A histidine on the side of a helix lies in the middle of this binding site on PyrR, a bifunctional bacterial protein. Beside the helix runs a strand, flanked by loops that contain prolines. The binder is a nanobody of 115 residues, numbered sequentially along its chain rather than by an antibody scheme.

Target sequence: MRSREVAKEHVTKNQHNRPSPPPATLPVMDGEAINRALRRIAHEIIERNPESASVVLAGIPSRGVEIAHRIASIIASLGKTPVETGIIDVSMHRDDVGKRADLPRVQASKLPLPLENKTIIIVDDVFFTGRTARAAMDAISSFGRPGRIQLAALIDRGHRELPIRVDFVGKNLPTAPGERVRLRLENVDGEPDAVWLVKEEKV

Starting nanobody: QVQLVESGGGLVQAGGSLRLSCAASGFGLSAADTYWYRQAPGKEREWVAAIFIPPGYIEYADSVKGRFTISRDNAKNTVYLQMNSLKPEDTAVYYCYVYNSRSYWGQGTQVTVSA

Predicted structure:
Amino acid sequence: MRSREVAKEHVTKNQHNRPSPPPATLPVMDGEAINRALRRIAHEIIERNPESASVVLAGIPSRGVEIAHRIASIIASLGKTPVETGIIDVSMHRDDVGKRADLPRVQASKLPLPLENKTIIIVDDVFFTGRTARAAMDAISSFGRPGRIQLAALIDRGHRELPIRVDFVGKNLPTAPGERVRLRLENVDGEPDAVWLVKEEKV
Amino acid sequence: QVQLVESGGGLVQAGGSLRLSCAASGFGLSAADTYWYRQAPGKEREWVAAIFIPPGYIEYADSVKGRFTISRDNAKNTVYLQMNSLKPEDTAVYYCYVYNSRSYWGQGTQVTVSA
């Protein structure tokens, strides 16, 4: 199975033949906690990147884009030169040469060019195995070679399968097998900001 | 050559409304994040609102949330700031800002809100 996803994992996809218990749902962060975490991340980014004009916050859709925009706004509110933002669509980037996979691509990725001498900070909502971060790095390479790539995530749930770690973490939330992290952001989801821990069916 | 020109400022009584415009030339505003700032006399410049590259998420400073609305018209290459329920503390020079390879500031438009 793919690592996470995105919006549609709430309901188990197929339960028509056997009932499953309702998922246990535990609140982890409310909107105030999310805001405090994003403010801390913004300060950490400034401390480690004192020339903010060379920084690009590149969000992974959908929630990573909103998180990147919130962080950029916090940086602006601190009186610093605003950072740039971008969008990295990871769903379509592959290393294979598959002409059989020559799909017309509507690239949603948008990065300010040129990338030389810039620090691209990949922004994701939940860091899991590291495979999404690797795909994001591949997507960035199609635009050029940044001076540096860093990684930010609101939640690091552990279970990495690659030697990739998050440089800026909102909350470390180690999860058990069969648990998932569910993030809601009002601008994206139409629901109050929150992070939940959800126990899913394993099948 | 990149230029940003603000307009729409003026004198208004408290509770009134104004609509500011930031017209760009030399690049497309949909290609860069656009910010509104303001600077009151004797104060540091402060951020007010931002509209980001498409899909165009929007953020506001807490002090203006619910009263100000930022928007972008790509056909006119213009960003707007609709300011409602104005207060005397909104009195400032308002600037638009874009970073596109380097910083670009408009020259500003004065907003004065009388009690």

All structures and outcomes here come from computation, and no binding was measured. Each mutant is built on the parent, meaning the best design so far, and compared with it.

## Mutant 1: position 59

Binder glutamate 59, in CDR2, changes to isoleucine. The glutamate lies against target Arg70 and Ser73, near the like charge of Glu66. Predicted affinity falls sharply, and no reliable pose emerges. Removing a repulsion looks attractive, but this charged stretch of helix may need a polar neighbour.

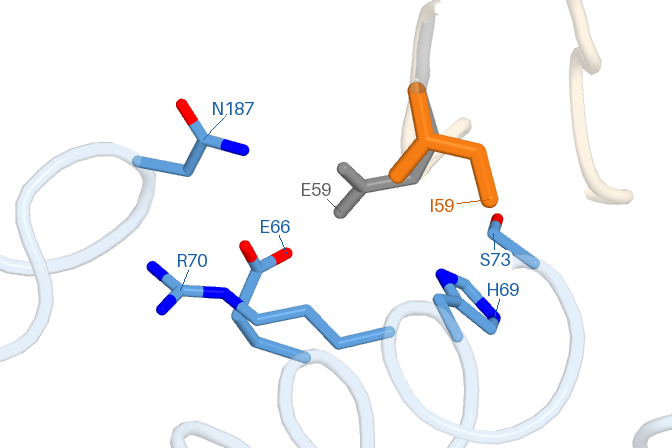
Glutamate 59 to isoleucine, overlaid on the parent pose near target Glu66, Arg70 and Ser73, with the old side chain gray, the new one orange and target residues blue. In every panel, a dashed line is a polar contact in that particular model; the description keeps to bonds found in a majority of the models.

## Mutant 2: positions 35 and 57

Binder tyrosine 35 becomes tryptophan, and tyrosine 57 becomes glutamine. The first, in CDR1, touches target Ala76 and Pro82; the second, in CDR2, covers Val65, Glu66 and His69. The pair is predicted to be very harmful. The nanobody cannot be placed with confidence, which could reflect crowding at 35, the lost ring at 57, or both.

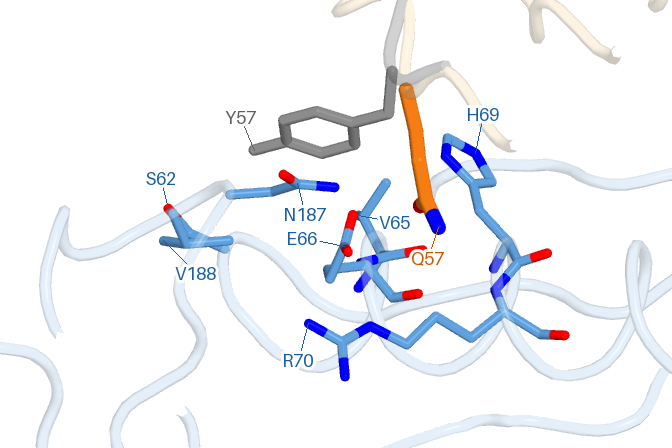
Tyrosine 57 to glutamine, overlaid on the parent pose beside target Val65, Glu66 and His69.

## Mutant 3: positions 35 and 53

Tyrosine 35 to phenylalanine accompanies isoleucine 53 to serine in the binder. The tyrosine meets target Ala76 and Pro82, while the CDR2 isoleucine rests on Ile87 and Lys110. Predicted binding is much weaker, with an uncertain pose. A hydroxyl and a hydrophobic contact are removed together, so their costs cannot be separated.

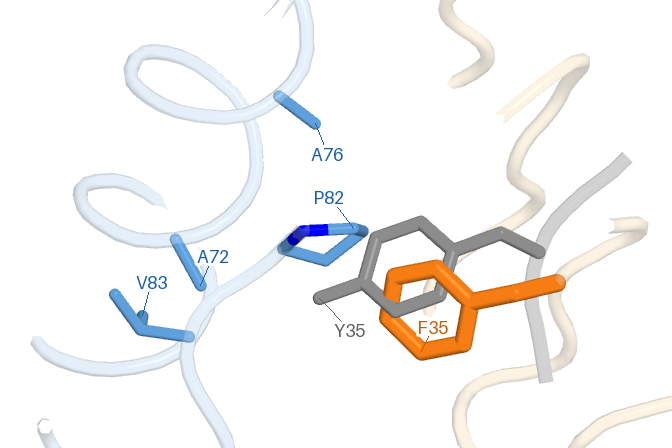
Tyrosine 35 to phenylalanine near target Ala76 and Pro82.

## Mutant 4: positions 33 and 97

The binder takes aspartate 33 to isoleucine in CDR1 and tyrosine 97 to serine in CDR3. The aspartate hydrogen-bonds to target Thr85, including its backbone, and the tyrosine leans on Pro82. This mutant is far inferior by the score and has no dependable pose. Isoleucine's side chain cannot hydrogen-bond and serine covers little surface, so either could be responsible.

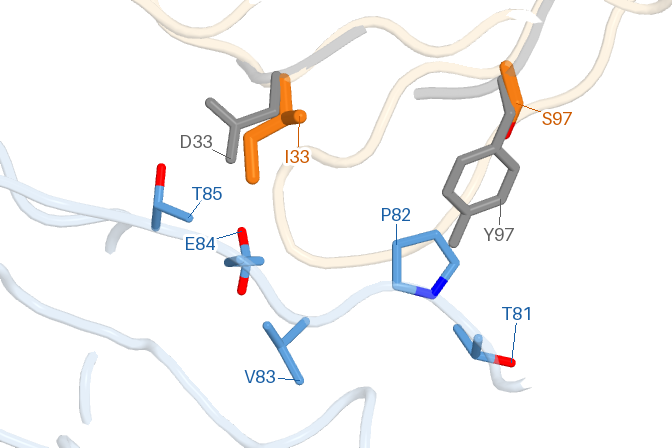
Aspartate 33 to isoleucine and tyrosine 97 to serine, overlaid on the parent pose by target Pro82 and Thr85.

## Mutant 5: position 55

Binder proline 55, a CDR2 residue that only grazes target Ile87, changes to tyrosine. Predicted affinity rises, and this becomes the parent.

The new ring lies on target Ile87 and Val106. Binder Pro54 also reaches Ile87 and Lys110, and Glu59 reaches His69, while Asp33 loses its packing on Thr85 and Tyr57 leaves Glu66. The gain probably comes from covering hydrophobic surface that the small proline left open.

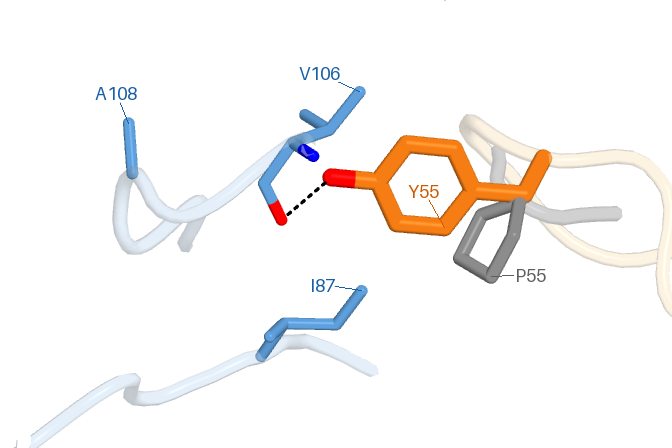
Proline 55 to tyrosine beside target Ile87 and Val106.

## Mutant 6: positions 35 and 58

Binder tyrosine 35, next to target Ala76 and Pro82, becomes glutamine. Isoleucine 58, which just brushes Asn187 from CDR2, becomes lysine. Predicted affinity is much lower, and the model settles on no convincing arrangement. The contacts do not reveal which mutation matters.

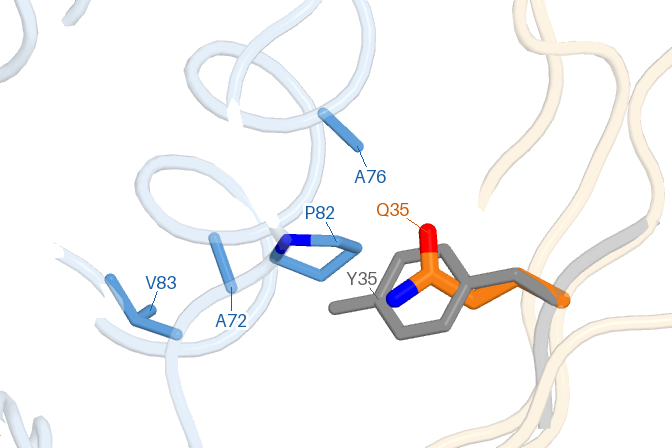
Tyrosine 35 to glutamine, overlaid on the parent pose near target Ala76 and Pro82.

## Mutant 7: position 52

The sole mutation is binder phenylalanine 52 to tyrosine, where CDR2 meets target His69, Ala72 and Thr85. It is predicted to be very harmful, leaving the pose unresolved. Only a hydroxyl is added, which suggests a snug site with no room or partner for a polar tip.

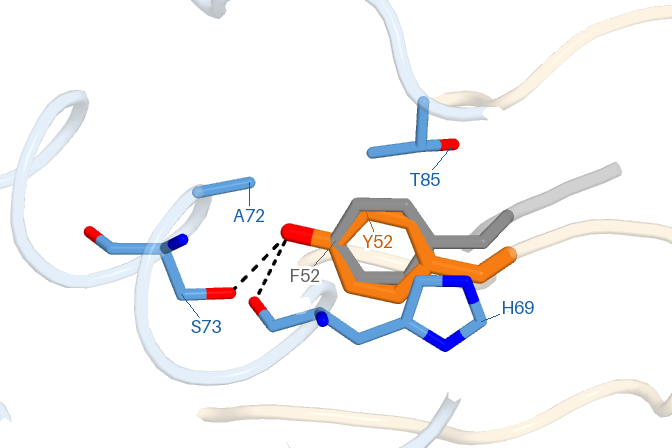
Phenylalanine 52 to tyrosine among target His69, Ala72 and Thr85.

## Mutant 8: positions 35 and 99

Tyrosine 35 to glutamine now comes with tyrosine 99 to leucine. Binder Tyr35 touches target Ala76 and Pro82, and Tyr99, in CDR3, touches Ala53 and Glu84. Predicted binding is much stronger, and both mutations enter the parent.

The nanobody shifts on the target. Gln35 only skims its old partners, and Leu99 lies along Glu84 and Thr85. Binder Ala31 gains a backbone hydrogen bond to Lys110, while Tyr55 packs against Ser62 and hydrogen-bonds to it. In exchange, Asp33 loses its bond to the Thr85 backbone, Phe52 leaves Thr85, and Pro54 leaves Lys110.

Replacing two bulky rings may let the nanobody seat itself better. Gln35 also appears in mutant 6, with the opposite result, so its effect seems to depend on its companion.

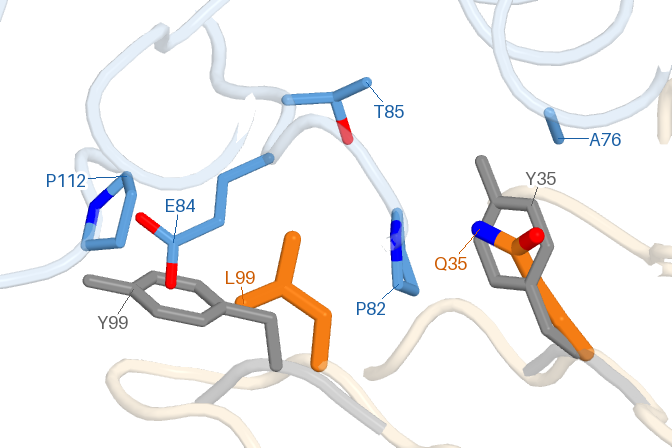
Tyrosine 99 to leucine and tyrosine 35 to glutamine near target Ala76, Pro82, Glu84 and Thr85, with the old binder overlaid on the new pose.

## Mutant 9: position 99

Binder leucine 99, resting on target Glu84 and Thr85, changes to phenylalanine. Predicted affinity drops steeply, and no trustworthy pose remains. Both side chains are hydrophobic, so shape is the likely issue: a rigid ring may fit this strand less well than a compact branch.

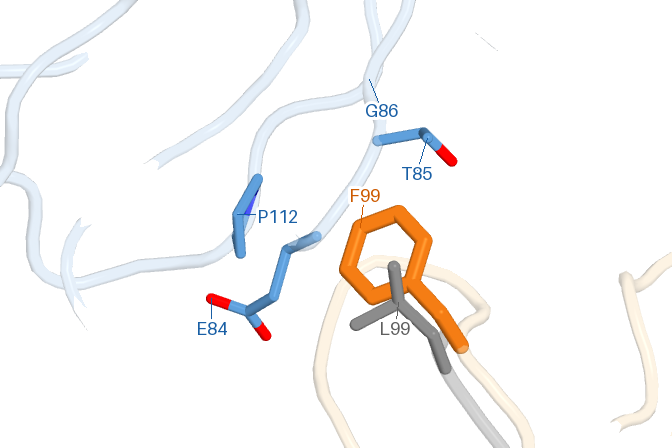
Leucine 99 to phenylalanine by target Glu84, Thr85 and Pro112.

## Mutant 10: positions 52 and 101

Binder phenylalanine 52 becomes isoleucine and serine 101 becomes leucine. The ring contacts target His69 and Ala72, and the CDR3 serine bonds backbone to backbone with Leu113. By the score the mutant is far inferior, and its placement is doubtful. Isoleucine may fill the ring's space poorly, or leucine may disturb the backbone pairing.

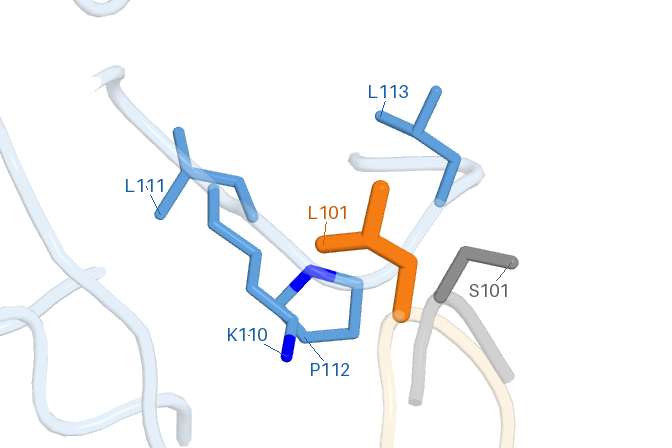
Serine 101 to leucine, overlaid on the parent pose beside target Pro112 and Leu113.

## Mutant 11: positions 55 and 99

The binder mutations are tyrosine 55 to glycine and leucine 99 to tyrosine. Tyr55 now touches target Ser62, Val65 and Val188, with a hydrogen bond to Ser62 and a backbone one to Asn187. Leu99 sits on Glu84 and Thr85. Predicted binding is far weaker.

The nanobody adopts a different pose, in which Gly55 has no lasting contact and Tyr99 meets target Arg70 and hydrogen-bonds to Asn35. Losing an anchor at 55 is a plausible cause, though the ring at 99 may contribute.

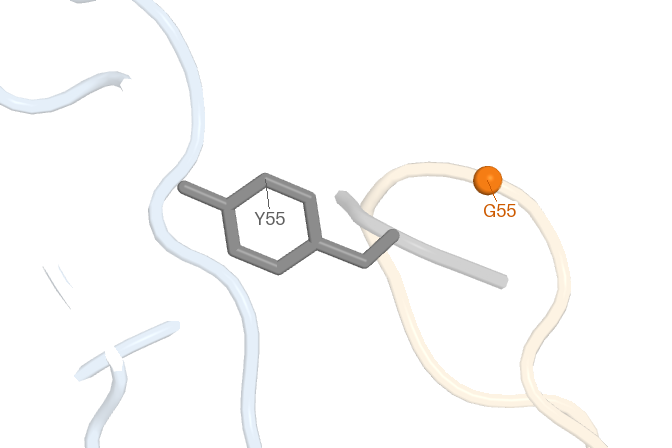
Tyrosine 55 to glycine, with the old binder overlaid on the new pose and no target residue near enough to draw.

## Mutant 12: position 97

Binder tyrosine 97, whose partner is target Pro82, changes to asparagine. Predicted affinity is far lower, with no well-defined pose. Aromatic rings pack favourably against proline, and a short amide probably cannot replace that surface. Serine here in mutant 4 fits the same reading.

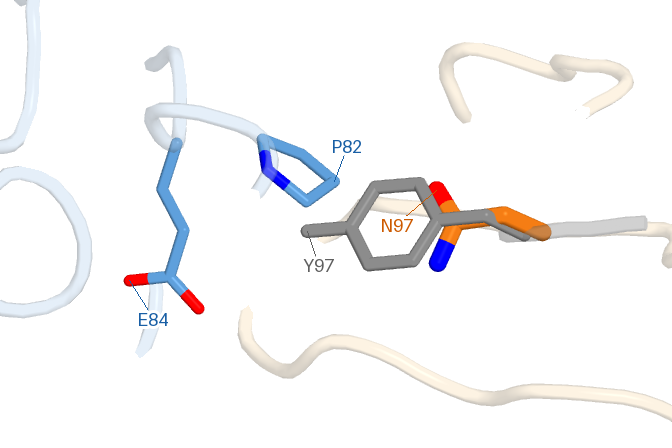
Tyrosine 97 to asparagine, overlaid on the parent pose near target Pro82 and Glu84.

## Mutant 13: positions 54 and 101

Proline 54 to isoleucine joins serine 101 to glycine. Binder Pro54 lies on target Ile87, and Ser101 pairs with the Leu113 backbone. Together they are predicted to be very harmful, and the docking becomes uncertain. Both mutations give their loops more freedom, which may make the binding shape harder to hold.

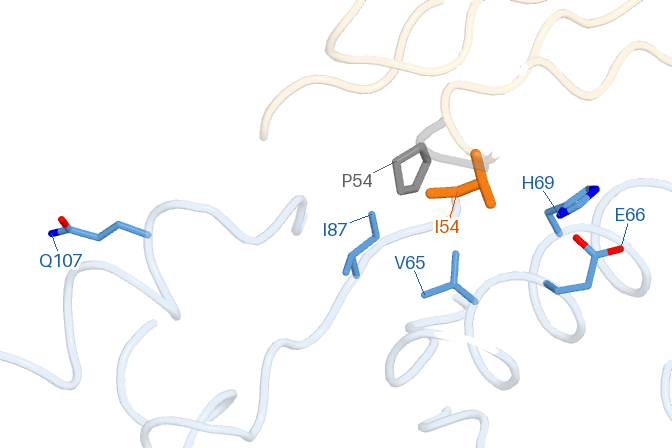
Proline 54 to isoleucine near target His69 and Ile87.

## Mutant 14: positions 57 and 99

Binder tyrosine 57, spanning target Glu66, His69 and Arg70, becomes arginine. Leucine 99, on Glu84 and Thr85, becomes tyrosine. Predicted affinity falls a long way.

Arg57 forms a salt bridge with Glu66 and a hydrogen bond to Asn187, but leaves His69 and sits near the like charge of Arg70. Tyr99 keeps leucine's partners and bonds to the Thr85 backbone, while binder Ser101 loses its bond to Leu113. The new polar contacts apparently do not repay these costs, and neither mutation is isolated.

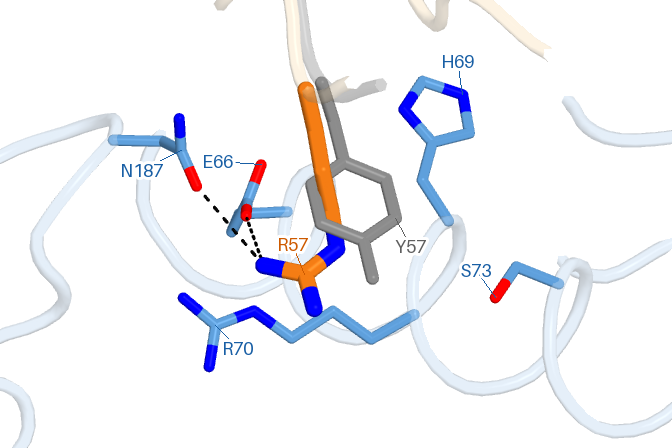
Tyrosine 57 to arginine among target Glu66, His69, Arg70 and Asn187.

## Mutant 15: positions 31 and 52

In the binder, alanine 31 changes to leucine and phenylalanine 52 to glycine. The CDR1 alanine has a backbone hydrogen bond to target Lys110, and the ring covers His69 and Ala72. The result is far inferior by the score, without a credible pose. Glycine would leave a cavity against the helix, although leucine may share the blame.

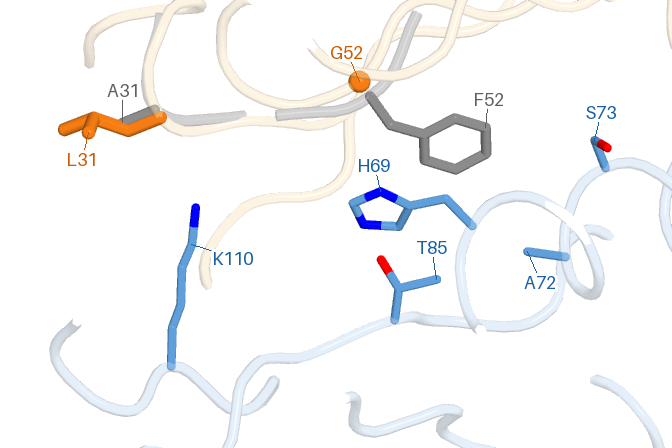
Phenylalanine 52 to glycine and alanine 31 to leucine, overlaid on the parent pose near target His69, Ala72 and Lys110.

## Mutant 16: positions 31 and 53

Binder alanine 31 becomes aspartate and isoleucine 53 becomes serine. Both make backbone hydrogen bonds, to target Lys110 and His69 respectively. Predicted affinity is higher, and the pair is carried forward.

Both bonds persist, so the contacts do not explain the gain. Aspartate may suit the positive charge of nearby Arg105 and Lys110, but no salt bridge is seen. Ser53 also features in mutant 3, with a different companion and a parent in which Ile53 still lay on Ile87 and Lys110.

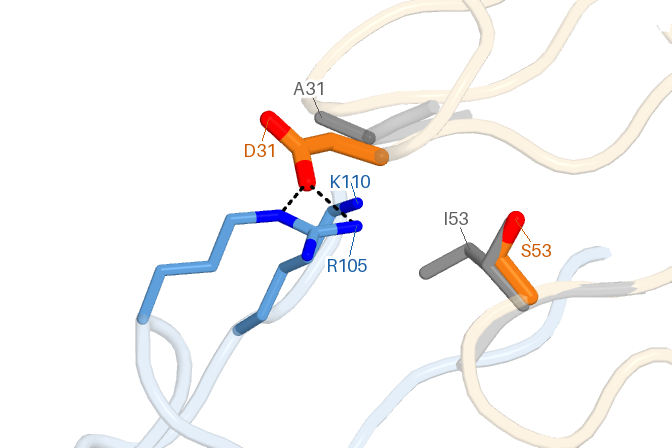
Alanine 31 to aspartate and isoleucine 53 to serine, shown with target Arg105 and Lys110.

## Mutant 17: positions 52 and 56

Phenylalanine 52 to leucine is combined with glycine 56 to arginine. Binder Phe52 touches target His69, Ala72 and Ser73, while Gly56 makes only glancing contact with Asn187. Predicted binding is much weaker, and the pose is unreliable. Leucine may underfill the ring's site, or arginine may strain a CDR2 turn that favours glycine.

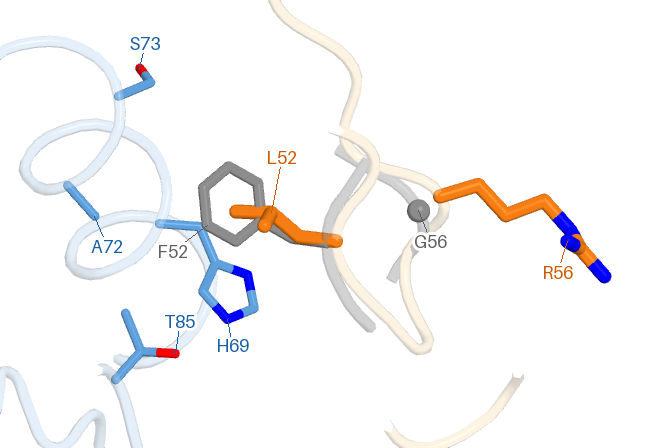
Phenylalanine 52 to leucine and glycine 56 to arginine, overlaid on the parent pose by target His69, Ala72 and Ser73.

## The resulting design

Mutant 16 is the best overall, far superior to the start by the score and with a confidently modelled interface. It carries Asp31, Gln35, Ser53, Tyr55 and Leu99.

Final nanobody: QVQLVESGGGLVQAGGSLRLSCAASGFGLSDADTQWYRQAPGKEREWVAAIFSPYGYIEYADSVKGRFTISRDNAKNTVYLQMNSLKPEDTAVYYCYVLNSRSYWGQGTQVTVSA

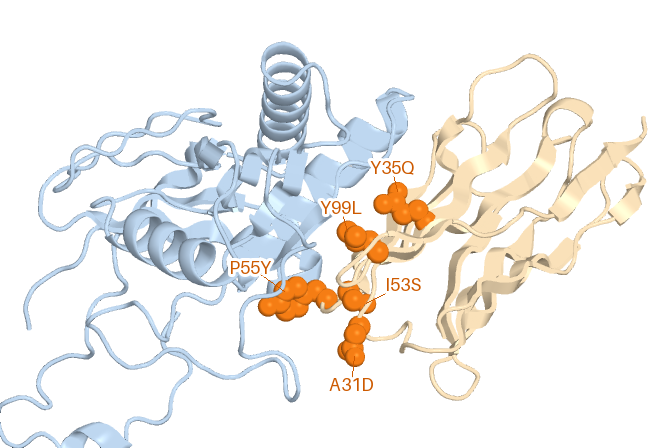
The whole final complex, with the target pale blue, the binder pale orange and side chains that differ from the start as orange spheres.

## What this target wants

The predictions favour aromatic cover along the target's helix: binder Phe52 on His69, Ala72 and Ser73, Tyr57 on Glu66, His69 and Arg70, and the unvaried framework Trp47 on Ser73, Ala76 and Ser77. Tyr55 extends that cover to Ser62, Val65, Leu103 and Val188. Target Pro82 is met by the rings of binder Tyr97, Tyr37 and Trp105.

Against the target's strand, they favour a compact leucine at binder position 99, accompanied by Gln35, and keeping Asp33 for its hydrogen bond to Thr85. Backbone bonds from binder Asp31, Ser53 and Ser101 reach target Lys110, His69 and Leu113.

Single mutations argue against tyrosine at 52, isoleucine at 59, asparagine at 97 and phenylalanine at 99. Paired mutations suggest, less firmly, avoiding smaller residues at 52 and 55, arginine at 57, and replacements for Pro54, Gly56 or Ser101.